An arginine at the end of a helix, with glutamates and aspartates spread across the surface beside it, is the landmark of this site on dihydroneopterin aldolase. The protein comes from an unclassified member of the Burkholderiales, and the binder is a helical minibinder of 93 residues. All structures here are computed, and every statement about binding rests on a prediction rather than a measurement.

The target sequence is: MATLLSDPRLAQCRCIFLRDWVVEANIGVYSNERGVMQRLLLNVDLYVRLSESTPARDAIEEVVDYDLIRDVVRNRLAQGHVNLQETLVDDVASELLRHPAAVAVRVASEKTEIYENVAGIGVEILRFRDSP

The starting binder is: MSAFYRLLRRLKRYAKRSPRVRNVLNSIVFYFTSPGPVDDEVKARAMRRLLAVLDDLDPAEEDPAIAGFKEEWRAARDGGDVSEYFRRIRAER

Modelled complex:
Amino acid sequence: MATLLSDPRLAQCRCIFLRDWVVEANIGVYSNERGVMQRLLLNVDLYVRLSESTPARDAIEEVVDYDLIRDVVRNRLAQGHVNLQETLVDDVASELLRHPAAVAVRVASEKTEIYENVAGIGVEILRFRDSP
Amino acid sequence: MSAFYRLLRRLKRYAKRSPRVRNVLNSIVFYFTSPGPVDDEVKARAMRRLLAVLDDLDPAEEDPAIAGFKEEWRAARDGGDVSEYFRRIRAER
Repeated sequence: MATLLSDPRLAQCRCIFLRDWVVEANIGVYSNERGVMQRLLLNVDLYVRLSESTPARDAIEEVVDYDLIRDVVRNRLAQGHVNLQETLVDDVASELLRHPAAVAVRVASEKTEIYENVAGIGVEILRFRDSP
Repeated sequence: MSAFYRLLRRLKRYAKRSPRVRNVLNSIVFYFTSPGPVDDEVKARAMRRLLAVLDDLDPAEEDPAIAGFKEEWRAARDGGDVSEYFRRIRAER
């Protein structure tokens, strides 16, 4: 099973991630979804250049802040109702790629409470920083 | 122009030689140029990380850009109006 770390574009990157983060979101296109928080399961992988994230002095200021991903997601959700999970993952990915050290990002969002016999239904995006 | 932006301009030179300075500068720029609202507590956390780096970089406060920023930040923090300070520097951008 190949991972993104085998991709040549990511050979000199470190992955910072959030796994299985449950958030409450104001999301959905139907009228009965407005004003009602829904649980989403989020998974985010952010690939940053090793040259900008490798500590030499074991000091927290030498690495990309792990809270970055959480802050971006919370900030996006605080902007109000989102109609589509696609919009959420696209906007989170675009914001994370503004970070100068970011090379690639994977963002996945799942609704876990929609179908009785389904663990989750959602979308996932993988984006690379645009070429120079 | 505020001491904050004079500091950021100065820090670009330090960032060339220091991964710590570069990383903290990236963080400051990221949060303060966000197109959406960013919680003031997140901005304050980024400022505290910046200040820790500045204390190590120039402990004697010999760089006027560093000294000037620290004075400006202390005034905002001690005056209890950090939120107004953040609004002001964003408006000057």

That arginine is the target's Arg98. The binder's second helix lays Phe30 against it and against the target's Leu68, Val72, Glu95 and His99, while binder Tyr31 hydrogen bonds to target Asp71. A binder loop then passes the target's Glu95 and Asn75, and the third helix presents Arg45 and Arg49 to the acidic stretch around the target's Asp65. Each design is compared with the baseline, the best design up to that point, and replacements are always in the binder.

The first design combines N23H, N26W and R45H, and its interaction with the target is predicted to weaken. In the baseline, Asn23 of the second helix hydrogen bonds to the backbone of the target's Glu61 and Val63, Asn26 hydrogen bonds to target Glu52, and Arg45 forms salt bridges with the target's Asp65, Asp67 and Asp71. The variant cannot be placed on the target with confidence, so its contacts are unknown. Bulkier rings and the loss of a dependable positive charge are plausible costs, but no single replacement can be blamed.

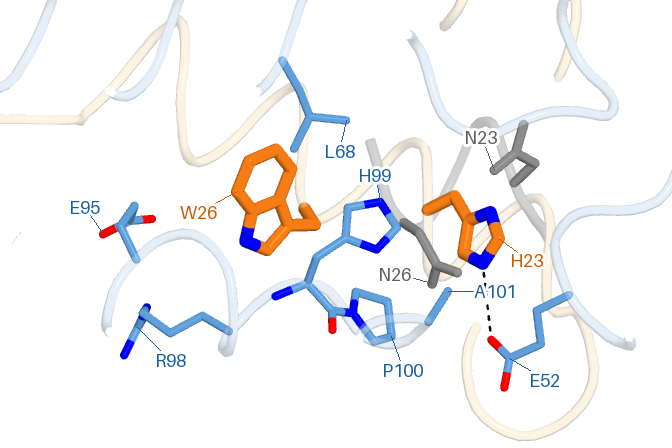
N23H and N26W near the target's Glu52, His99 and Pro100, with old side chains in gray, new ones in orange and target residues in blue. Dashes in these pictures mark polar contacts in a single prediction; the description keeps to bonds found in a majority of the models.

A design with N23S, P35I and R49A should, by prediction, bind less tightly than the baseline. Again no reliable pose emerges. Serine may be too short to reach the backbone that Asn23 holds, isoleucine frees a loop position where proline rested on target Arg98, and alanine removes the long side chain that lay along the target's Ile60 and Asp65. Any of these could contribute.

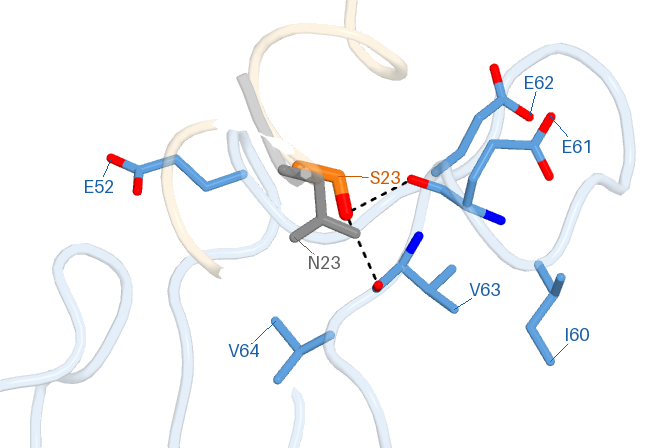
N23S beside the target's Glu61, Glu62, Val63 and Val64.

With F30Y, P37Q and R45K, the binder is expected to bind less tightly. Phe30 occupies the most hydrophobic part of the site, by the target's Leu68 and Val72, where an added hydroxyl might be hard to accommodate. Pro37, in the loop, makes a backbone hydrogen bond to target Asn75, which could depend on the shape proline imposes. These remain inferences, since the model finds no convincing arrangement of the complex.

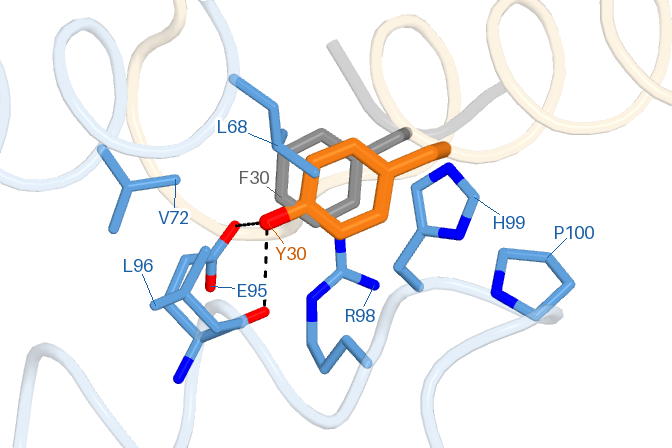
F30Y among the target's Leu68, Val72, Glu95, Arg98 and His99.

The computed verdict on R45K alone is essentially unchanged binding. Lysine keeps the salt bridges to the target's Asp65 and Asp67 and gives up the one to Asp71, but it also escapes the nearby like charge of target Arg70. A positive charge of either shape seems to serve. This points to F30Y, P37Q or the combination as the trouble in the previous design. The baseline keeps Arg45.

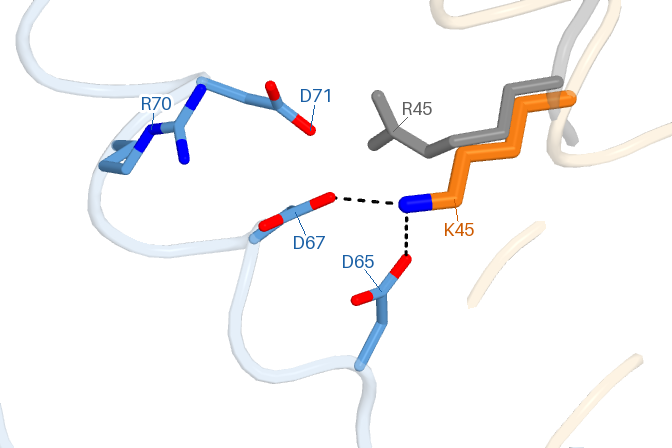
R45K facing the target's Asp65, Asp67, Arg70 and Asp71.

With E61S in place, the binder's predicted hold on the target stays about the same. This is the binder's own Glu61, in a loop after the third helix. Neither glutamate nor serine makes lasting contact with the target, and the replacement is not kept.

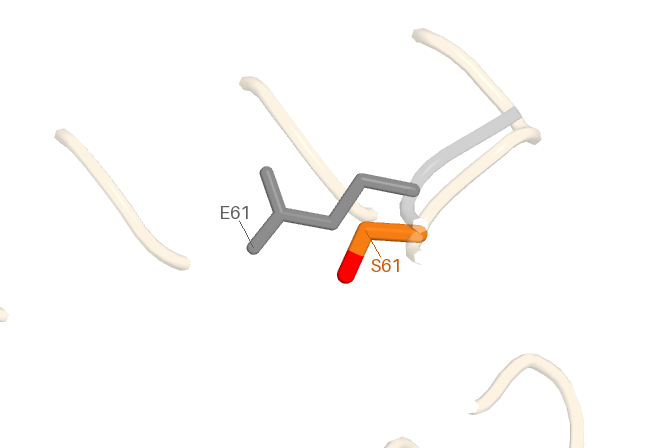
E61S, with no target residue close enough to be drawn.

In the S34G variant, the modelled interaction is weakened. Ser34 lies in the loop after the second helix and hydrogen bonds to target Glu95, whereas the glycine variant has no dependable pose. Glycine removes the hydroxyl and also makes the backbone more flexible, and this result cannot separate the two effects.

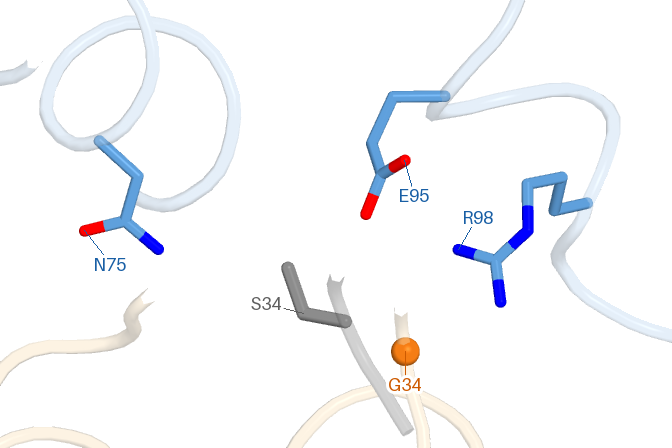
S34G near the target's Asn75, Glu95 and Arg98.

The design with A44V, A67D and K70R should bind about as well as the baseline, according to the prediction. The first position is in the binder's third helix and the others are in its fourth. None engages the target before or after, which fits the neutral result. The starting binder remains the baseline.

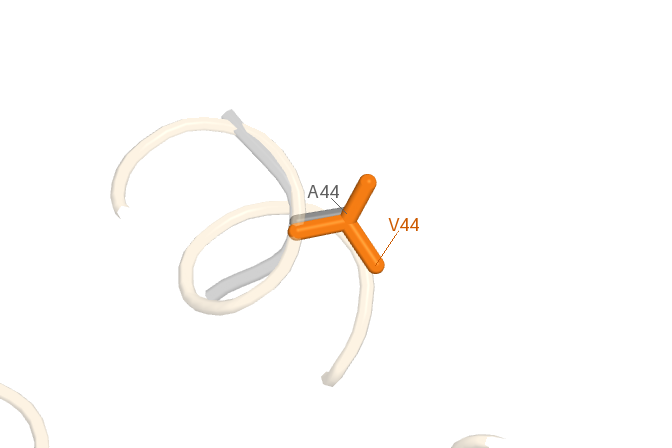
A44V, with no target residue near enough to be shown.

With V38Y, the binder is expected to bind far more tightly. Val38, in the loop leading to the third helix, only grazes target Asn75. Tyrosine lies against the target's Asp71 and Asn75 and hydrogen bonds to Glu95. Its ring apparently covers surface that valine cannot reach, while its hydroxyl finds a carboxylate partner. Binder Ser34 loses its own bond to Glu95, so that bond seems dispensable, at least with tyrosine present. V38Y is carried into the baseline.

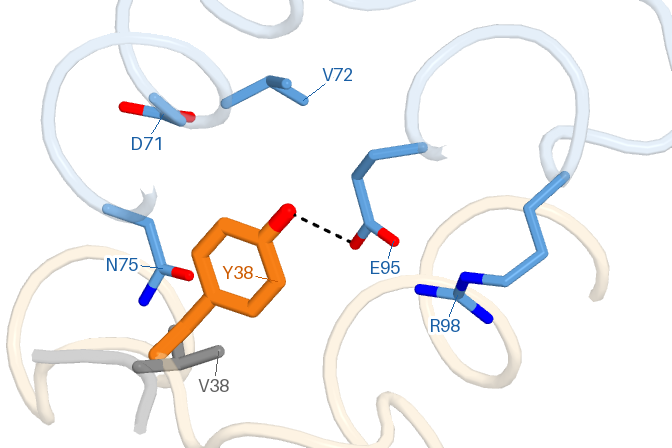
V38Y alongside the target's Asp71, Val72, Asn75 and Glu95.

The predicted verdict on T33V is reduced binding. In this baseline, the loop residue Thr33 only brushes target Arg98, and valine does the same, so direct contacts do not explain the result. Elsewhere, binder Pro37 loses its backbone hydrogen bond to target Asn75. Exchanging a hydroxyl for a methyl may unsettle the loop, and Thr33 stays.

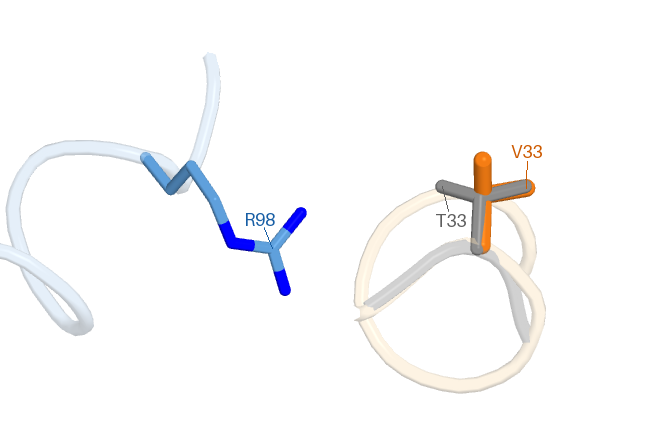
T33V next to the target's Arg98.

When R22D, T33K and R49L are present together, the binder's hold is predicted to loosen. In the second helix, Arg22 has a salt bridge with target Glu52, and aspartate turns this into a meeting of like charges. Lys33 makes only glancing contact with target Arg98. Leu49 rests on target Glu61 but gives up arginine's salt bridge to Asp65 and its hydrogen bonds to the backbone of Ile60 and Val63. Binder Ser34 regains its bond, but Asn26 and Pro37 lose theirs and Tyr31 leaves target Leu68. The charge reversal is a natural suspect, though it is not isolated, and the design is set aside.

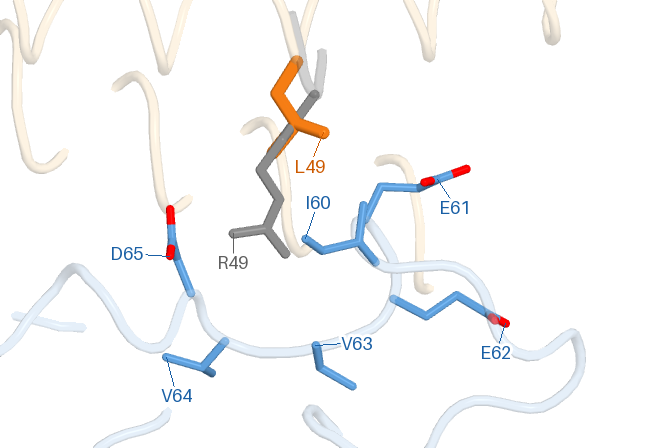
R49L beside the target's Ile60, Glu61, Val63 and Asp65.

In the R49H variant, the computed interaction is largely preserved. Histidine merely skims the target's Ile60, Glu61 and Asp65, without arginine's salt bridge or hydrogen bonds. Those contacts therefore seem to add little net benefit, perhaps because water competes well for them. Losing them is probably not enough to explain the earlier designs containing R49A or R49L. The baseline keeps arginine.

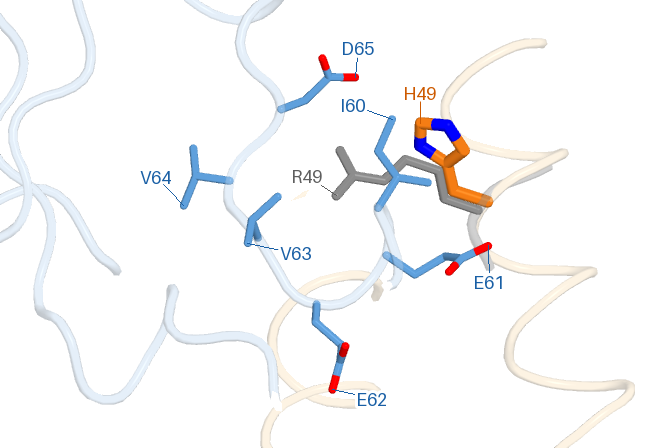
R49H near the target's Ile60, Glu61 and Asp65.

The Y31S variant should, on prediction, bind far less tightly than the baseline. Tyr31 sits against the target's Leu68 and Asp71 and hydrogen bonds to the aspartate. Serine has a hydroxyl too, but makes no steady contact. Binder Pro37 also loses its bond to target Asn75, and a new contact between binder Asn26 and target His99 does not compensate. The ring probably matters both as a packing surface and as the spacer that delivers the hydroxyl, so Tyr31 stays.

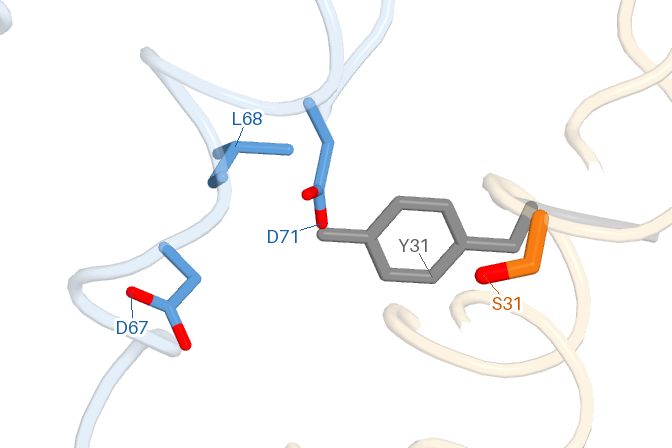
Y31S opposite the target's Asp67, Leu68 and Asp71.

With G36F, the binder is expected to bind more tightly. Gly36, in the loop, hardly reaches target Asn75. Phenylalanine settles against target Gln79, and its backbone hydrogen bonds to Asn75. The ring extends the interface along the target helix, and replacing glycine may also steady the loop. G36F joins V38Y in the baseline.

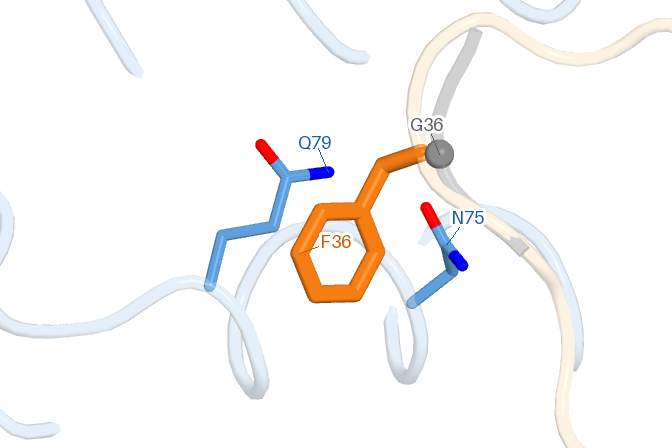
G36F by the target's Asn75 and Gln79.

The computed verdict on R20A, L25R and N26Y, all in the second helix, is improved binding. Ala20 stays against target Glu61 and sheds arginine's contact with Glu62, along with its uncomfortable closeness to Arg57. Position 25 has no steady contact as leucine or arginine. Tyr26 keeps asparagine's hydrogen bond to target Glu52 and its contact with Pro100, and spreads over Glu52, His99 and Ala101. Elsewhere, binder Pro19 meets target Glu62 and Ser34 bonds to Glu95 again, while Arg49 leaves Ile60. Relieved repulsion and broader packing are both plausible causes, and all three replacements enter the baseline with shared credit.

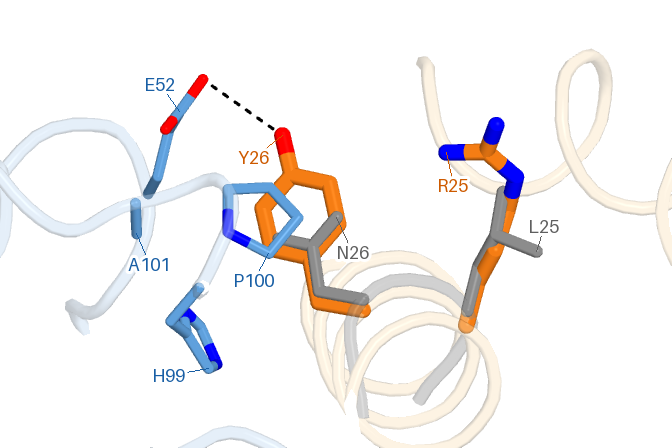
N26Y and L25R, shown with the target's Glu52, His99, Pro100 and Ala101.

Given P19K, the binder's modelled hold stays much as it is. Pro19, early in the second helix, touches target Glu62. Lysine keeps that contact, adds Ala56 and hydrogen bonds to the backbone of Thr54. However, the binder's Asn23, Thr33 and Ser34 lose hydrogen bonds to the target's Val64, Arg98 and Glu95, respectively. Gains and losses appear to cancel, and proline is retained.

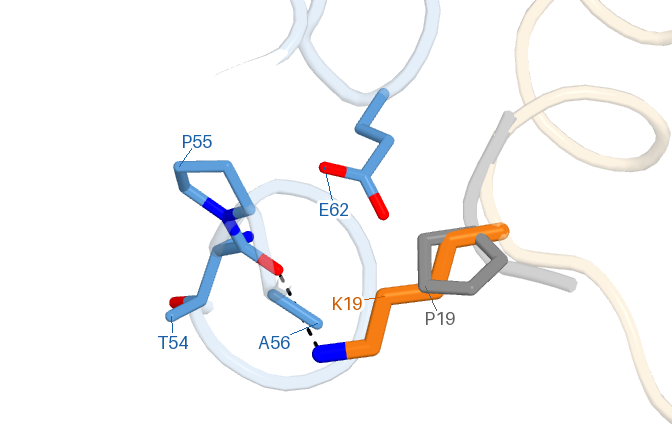
P19K near the target's Thr54, Ala56 and Glu62.

In the V42A variant, the interaction is predicted to be weaker. Val42, in the third helix, presses against target Asp71, which alanine scarcely reaches, and binder Arg45 now lies close to the like charge of target Arg70. Valine probably fills space around an aspartate that binder Tyr31 and Tyr38 also contact, showing how nonpolar packing can be useful beside a charged residue. Val42 stays.

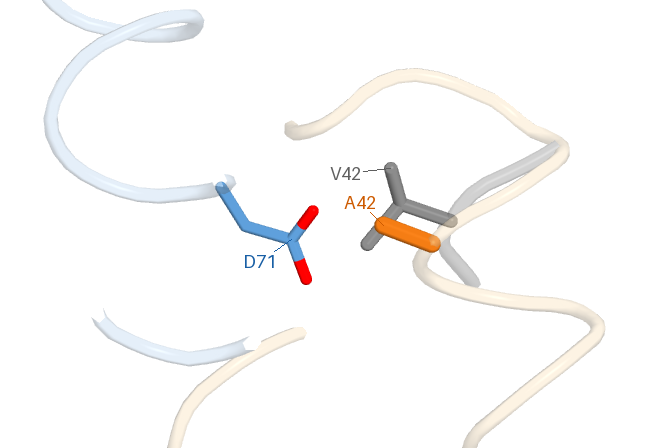
V42A opposite the target's Asp71.

A design with A44E, L51V and A52V should bind about as well as the baseline in the model. All are in the third helix, where positions 44 and 51 remain out of contact. Val52 gains a contact with target Glu61, evidently too little to shift the overall result, and the replacements are not kept.

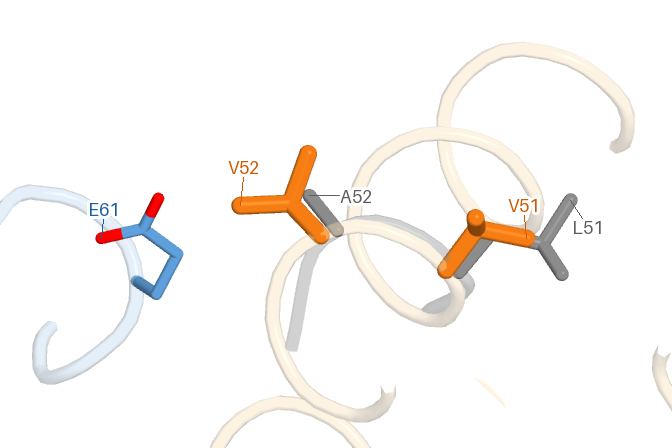
A52V and L51V, shown with the target's Glu61.

The best design overall carries R20A, L25R, N26Y, G36F and V38Y. It is predicted to bind far more tightly than the starting binder, with a confidently modelled interface.

Its sequence is: MSAFYRLLRRLKRYAKRSPAVRNVRYSIVFYFTSPFPYDDEVKARAMRRLLAVLDDLDPAEEDPAIAGFKEEWRAARDGGDVSEYFRRIRAER

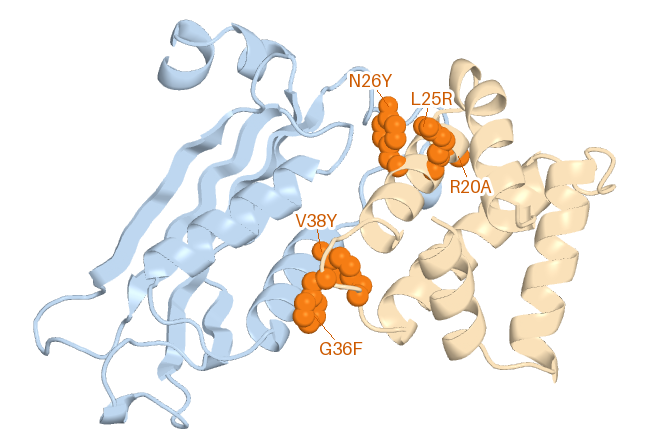
The whole final complex, with the target in pale blue, the binder in pale orange and the side chains that differ from the start as orange spheres.

The predictions favor aromatic side chains along the target surface formed by Leu68, Asp71, Val72, Asn75 and Glu95. The strongest evidence is for tyrosine at binder positions 31 and 38, each pairing ring packing with a hydrogen bond to a carboxylate. Phe36 extends the interface to target Gln79, and Val42 supplies useful bulk at Asp71. Binder Phe30 and Asn23 are worth keeping for their hydrophobic and backbone contacts, though neither is replaced on its own. Tyr26 by target Pro100 and a small residue at position 20 are favored as part of a group.

Toward the target's aspartates, the predictions accept arginine or lysine at binder position 45, while position 49 tolerates histidine. They disfavor shrinking Tyr31 or Val42, and putting valine at position 33 or glycine at 34 in the loop. More tentatively, they argue against an acid facing target Glu52 or a positive charge beside target Arg57. Replacements away from the interface bring no predicted gain by themselves, and the clearest gains come where a small loop residue that only grazes the target gives way to a ring that reaches it.